Q: Which surface does the binder cover on its target, the UPF0102 protein aq_041 from Aquificaceae?

The target sequence is MKGREYEDLAARYLKSKGYQILGRNLRSPYGEIDILAEFEGRKVIVEVKGSETFFPAEKVTPHKLSKIIRTAYEVLGEEPFSIEVVVVYRGKVYHYKDLGLEL

The starting minibinder is SEAVRRAVEDFEREAAEIAEELSPEDAEALRRAVRVLVENVKEHQPSLRIVRVVIALILAMAKELVKGNEDDEVEVDMRPYLQ

The two are predicted to dock like this:
């Protein structure tokens, strides 16, 4: 129910899939990143949302995604990265990979 | 922009079709997501690329609800939605 609990569950899930968690709650003047991970040699920005519905519309708006990308540039500089989303709904994990935003 | 407007209009049509296959509760959740996206686009005028990604996320989530997956952990393949 709390955002920290959702992030803890997502981090545990990602570790179970072979991700290495490098940092959490990374901030910039433009926003923050929930999880920074590494998978198969590539940096991955993972946004985590717990919701009473599948549609975390307020979390994944175009405006918020733009801010996540800008924050990623501040944190990673010119290092390439991918963006993924983890939605936790009533204990189930929905992992969205391959967003077409390989930066 | 005009390209963004067309993408949103196409999204609205497709979302309405999917809603017909959903429970009343899930259909309302989808309609709310559509409204939030439309309002966000009007307010912030995001790029077409970013709008398309968010549309894809919403549609992919809606399709998972139609399928009714029973697994506790689901990997969602976004590629069909990001053409």
């Amino acid at each position: 129910m709390k955002g920290r609990e959702y992030e803890d569950l997502a981090a545990r899930y990602l570790k179970s899939k072979g991700y290495q968690i490098l940092g959490r709650n990374l901030r910039s003047p433009y926003g923050e990143i929930d999880i920074l991970a590494e998978f198969e040699g590539r940096k991955v920005i993972v946004e985590v949302k717990g919701s009473e519905t599948f549609f975390p519309a307020e979390k994944v708006t175009p405006h918020k995604l733009s801010k996540i990308i800008r924050t990623a540039y501040e944190v990673l500089g010119e290092e390439p990265f991918s963006i993924e989303v983890v939605v936790v709904y009533r204990g189930k994990v929905y992992h969205y990979k391959d967003l077409g935003l390989e930066l | 922009s005009e390209a963004v407007r067309r993408a949103v209009e196409d999204f609205e049509r497709e979302a309405a079709e999917i809603a017909e296959e959903l429970s009343p509760e899930d259909a309302e959740a989808l309609r709310r997501a559509v409204r939030v996206l439309v309002e966000n686009v009007k307010e912030h005028q995001p790029s077409l690329r970013i709008v398309r990604v968010v549309i894809a996320l919403i549609l992919a989530m809606a399709k998972e609800l139609v399928k009714g997956n029973e697994d506790d952990e689901v990997e969602v393949d976004m590629r069909p939605y990001l053409q």

A: Binder helices 2 and 3 cover the target from Phe54 to Leu65 and reach its Tyr96 and Leu99. A binder strand pairs with the target's backbone at Val93 and His95. All structures and binding outcomes here are computed, not measured.

Q: What is the expected binding outcome of L65M+E73K+E75P?

A: Probably diminished binding. In helix 3, Met65 trades the target's Phe54 for Phe55 and Tyr89. On the strand, Lys73 gives up a salt bridge to the target's Lys17, and Pro75 lacks a backbone NH. Any of these could contribute, and the starting design stays.

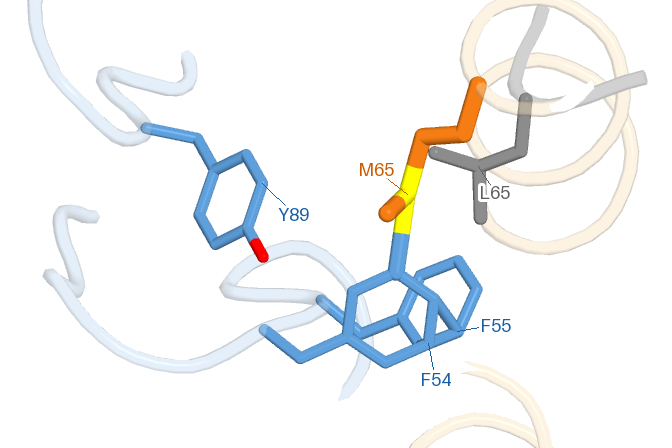
L65M beside Phe54, Phe55 and Tyr89, with the old side chain gray, the new one orange and target residues blue. Only one of the repeated predictions is pictured each time, with dashes for its possible hydrogen bonds; some don't hold up in repeat predictions, and the text doesn't count them.

Q: Hypothetically, would M61F make binding worse or better?

A: Better, by prediction. This helix 3 side chain keeps the target's Phe55 and exchanges Pro56 and Tyr96 for Tyr89 and Tyr94. A phenyl ring plausibly suits these aromatic neighbours. This mutant becomes the best design so far.

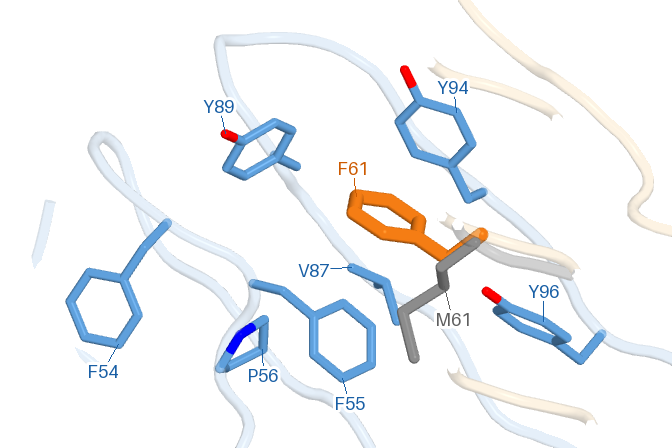
M61F among the target's Phe55, Tyr89, Tyr94 and Tyr96.

Q: Is H44N an upgrade or a downgrade?

A: A predicted downgrade, so His44 stays in helix 2. Both side chains touch and hydrogen-bond to the target's His63, which leaves the decline unexplained.

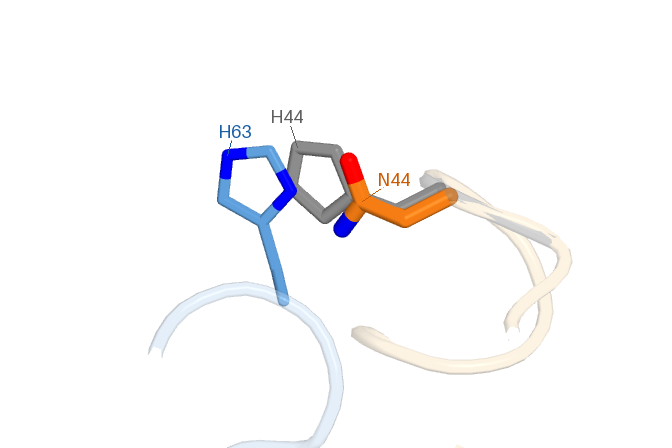
H44N beside the target's His63.

Q: Would you expect P46F+I50H+M78K to destabilise the complex?

A: Yes, likely by a large margin. Loop residue Phe46 adds contact with the target's His63, but His50 in helix 3 loses the target's Leu65, and Lys78 in helix 4 loses its Tyr96. Polar groups may suit these hydrophobic spots poorly. None is kept.

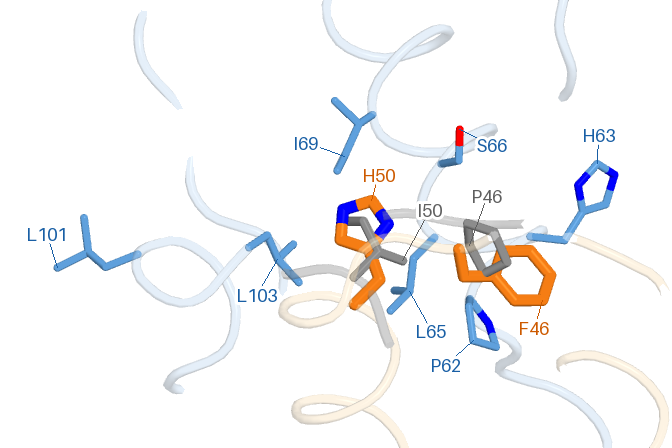
I50H and P46F near the target's Pro62, His63 and Leu65.

Q: If E64D were made, would the binder lose grip?

A: No, its predicted grip stays about the same. The shorter acid in helix 3 still touches the target's Tyr94 and adds a hydrogen bond to Tyr96, while binder Leu57 loses its own bond there. These may cancel, and Glu64 stays.

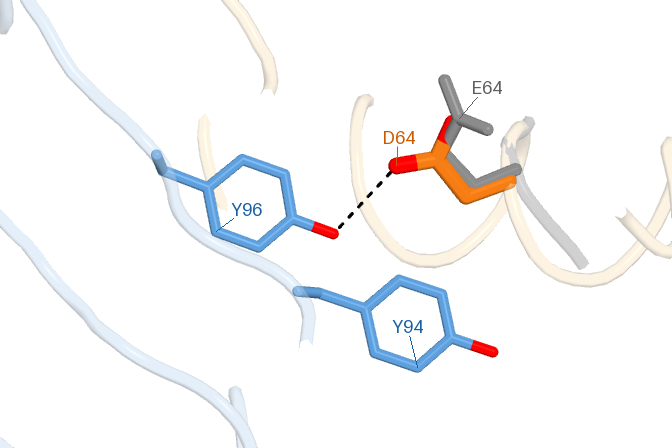
E64D beside the target's Tyr94 and Tyr96.

Q: Should I expect I50L+E64Q+E73D+E75Q to boost binding?

A: No, expect a decline. Leu50 adds the target's Ser66, Gln64 keeps its Tyr94, and Gln75 hydrogen-bonds to its Tyr13. However, Asp73 loses the salt bridge to the target's Lys17, a possible cost despite a new bond to Val93. The mutant is dropped.

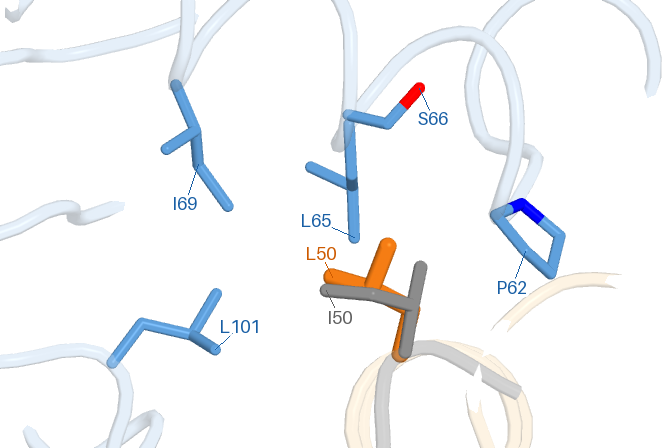
I50L near the target's Pro62, Leu65 and Ser66.

Q: What outcome is expected for R49A+V54E+E64F?

A: Probably much weaker binding, so all are discarded. In helix 3, Ala49 loses arginine's hydrogen bond to the target's Glu102 backbone and most contact with Leu101. Glu54 puts a charge against the target's Thr61 and Pro62, where shedding water may be costly. Phe64 retains contact with the target's Tyr94.

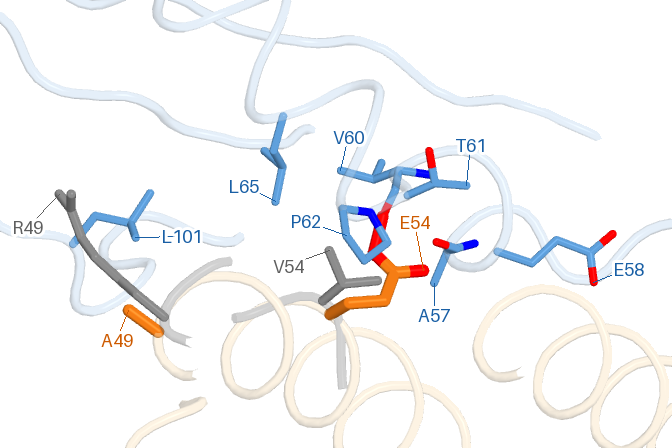
V54E and R49A with the target's Thr61, Pro62 and Leu101.

Q: Would R32I+A62F+L82K make binding worse or better?

A: Better, in the model. Ile32 in helix 2 forfeits a salt bridge to the target's Glu58. But Phe62 in helix 3 reaches the target's Phe55, where alanine had no lasting contact, and Lys82 in helix 4 hydrogen-bonds to the target's Leu99 backbone. The credit cannot be divided, and all enter the best design so far.

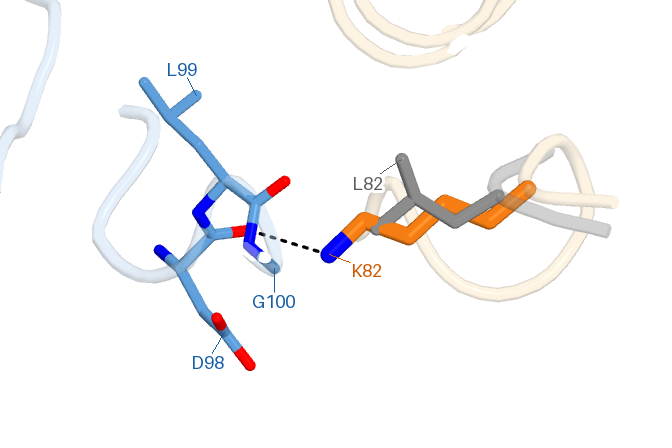
L82K beside the target's Asp98, Leu99 and Gly100.

Q: Is L57I an upgrade or a downgrade?

A: A computed downgrade. This helix 3 position keeps the target's Val60 and Tyr96 and gains Leu99, but loses Phe55 and Val85. Branching nearer the backbone may fit this hydrophobic pocket less well, and Leu57 stays.

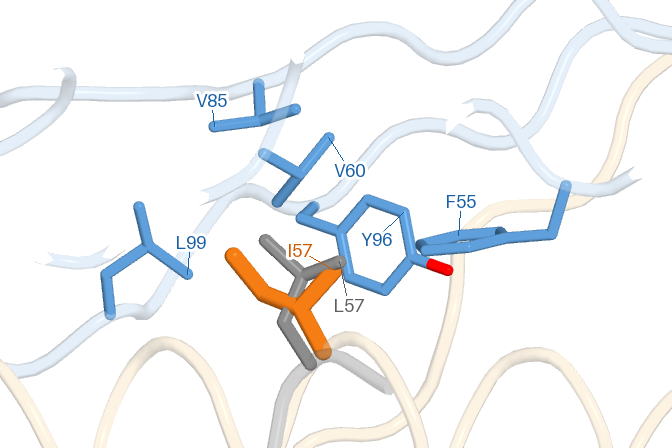
L57I among the target's Phe55, Val60, Val85 and Tyr96.

Q: Would H44Y+I50V+L65V+V76D destabilise the complex?

A: Yes, probably severely. Tyr44 loses the hydrogen bond to the target's His63, Val50 keeps isoleucine's partners, and Val65 leaves the target's Tyr89. On the strand, Asp76 loses both packing against the target's Tyr94 and Tyr96 and backbone pairing with His95, a plausible major cost. Nothing carries forward.

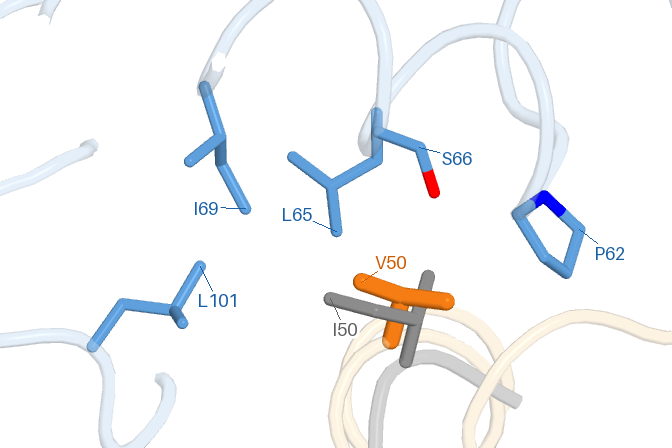
I50V near the target's Pro62 and Leu65.

Q: Would F61H loosen the binder's grip?

A: Yes, its modelled grip loosens greatly. Histidine keeps the target's Phe55, Tyr89 and Tyr94 and even hydrogen-bonds to Tyr96. Methionine and phenylalanine both fare better here, suggesting that a polar ring is costly to bury. Phe61 stays.

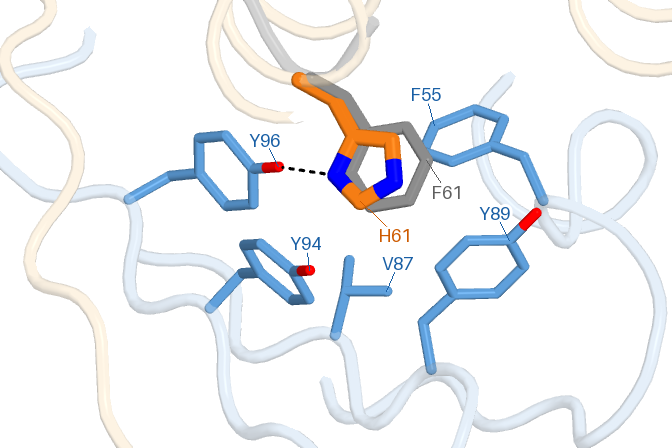
F61H among the target's Phe55, Tyr89, Tyr94 and Tyr96.

Q: Should I expect a boost from D26F+H44L+R49Y?

A: No, expect a steep decline. Phe26 in helix 2 gains the target's Tyr89, and Tyr49 bonds to the target backbone at Gly100 and Leu101 instead of Glu102. Leu44 cannot hydrogen-bond to the target's His63, and binder Asn40 loses its bonds to Thr61 and His63. Those losses may outweigh the gains, and the mutant is set aside.

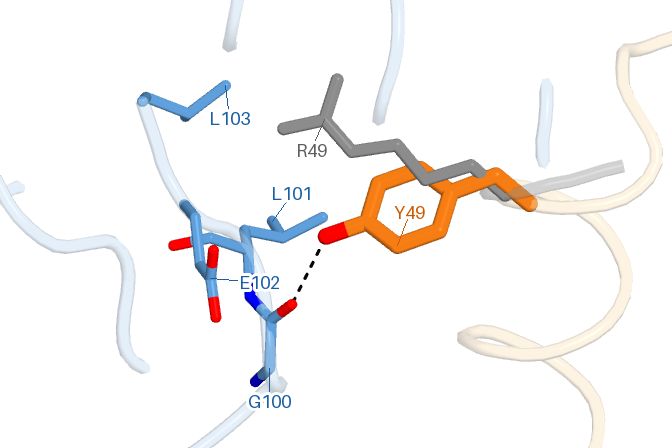
R49Y beside the target's Gly100, Leu101 and Glu102.

Q: What is the expected outcome of V76K?

A: Probably greatly diminished binding, so Val76 remains. Backbone pairing extends to the target's Lys97, but packing against its Tyr94 disappears. Together with the Asp76 mutant, this suggests that a charge is ill suited beside these tyrosines.

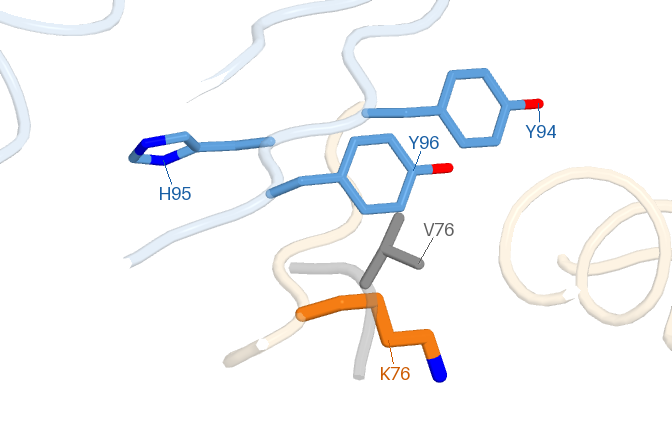
V76K beside the target's Tyr94, His95 and Tyr96.

Q: Hypothetically, is I32R+N40D+F61M+K82L worse or better for binding?

A: Better, as predicted, making it the best design so far. Arg32 regains the target's Phe54 and Glu58, Met61 contacts its Phe55, Ala57 and Tyr96, and Leu82 rests against its Leu99. In helix 2, Asp40 loses a hydrogen bond to the target's Thr61 but keeps the one to the His63 backbone and now packs against that residue. An acid may suit this spot at the start of a target helix, though no substitution is isolated.

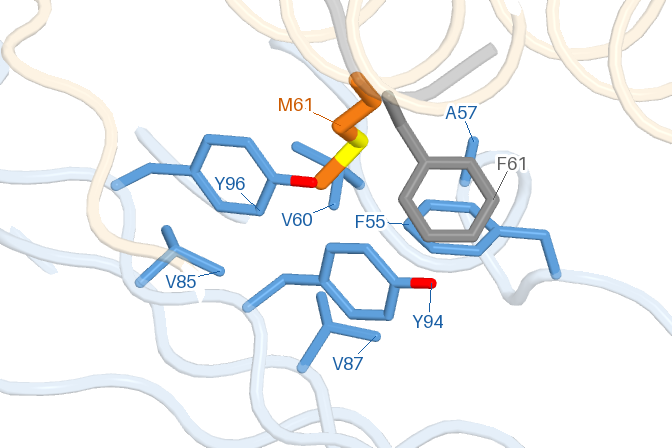
F61M among the target's Phe55, Ala57 and Tyr96.

Q: Is D26N an upgrade or a downgrade?

A: Neither; a sideways move in the model. Both side chains only graze the target near Tyr89, so the charge probably matters little. Asp26 stays.

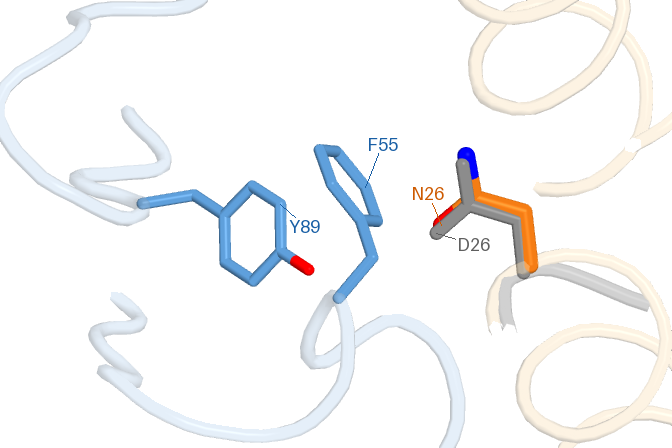
D26N near the target's Phe55 and Tyr89.

Q: Would you expect E25Q+L57Y+E75D+R79Y to destabilise the complex?

A: Yes, that is likely. Gln25 in helix 2 reduces a salt bridge with the target's Arg90 to a hydrogen bond, and Tyr57 trades the target's Leu99 for Val85. Asp75 loses its bond to the target's Tyr13, while Tyr79 in helix 4 makes no lasting contact. The weakened polar links or bulkier ring could be responsible. None is kept.

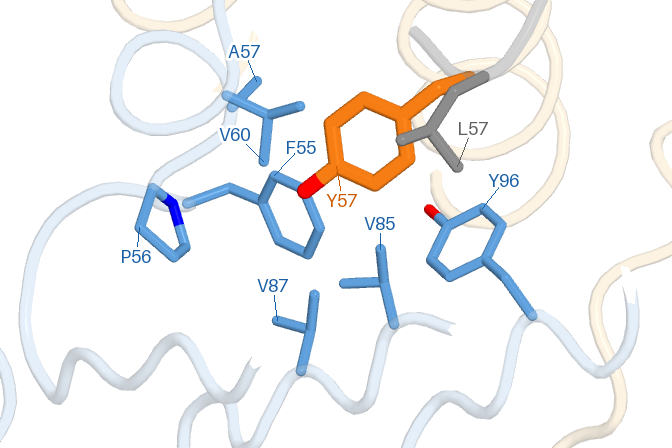
L57Y among the target's Val60, Val85 and Tyr96.

Q: Which design comes out best overall?

A: The one reached with I32R+N40D+F61M+K82L. After its reversions, it differs from the start only by N40D+A62F, yet is predicted to bind far better, with a confidently modelled interface.

Its sequence is SEAVRRAVEDFEREAAEIAEELSPEDAEALRRAVRVLVEDVKEHQPSLRIVRVVIALILAMFKELVKGNEDDEVEVDMRPYLQ

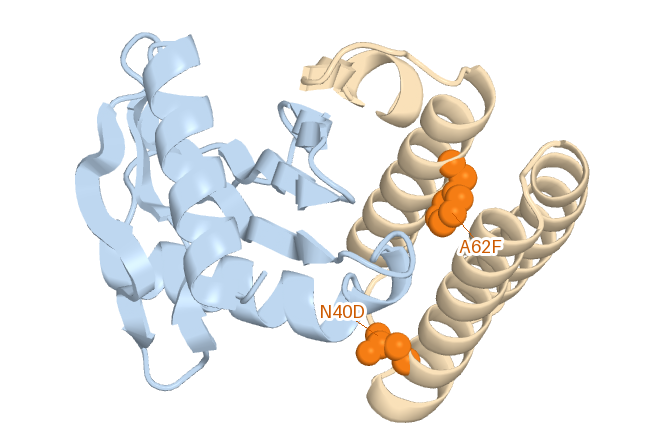
The final complex, with the target pale blue, the binder pale orange and side chains differing from the start as orange spheres.

Q: What does this target want from a binder?

A: The predictions favor a hydrophobic helix 3 face: Ile50 and Val54 against the target's Pro62 and Leu65, Leu57 against its Val60 and Tyr96, and methionine or phenylalanine at binder position 61 against its Phe55. They also favor strand pairing from the target's Val93 to Lys97, with binder Val76 and Met78 against its Tyr96.

Around that core, they favor Asp40 together with Phe62, His44 beside the target's His63, and probably Arg49 reaching the target backbone and Glu73 pairing with the target's Lys17, though those last positions change only in combinations. They disfavor histidine at binder position 61, a charge at 76, isoleucine at 57 and asparagine at 44. An added hydrogen bond does not appear to repay placing a polar side chain in the hydrophobic core.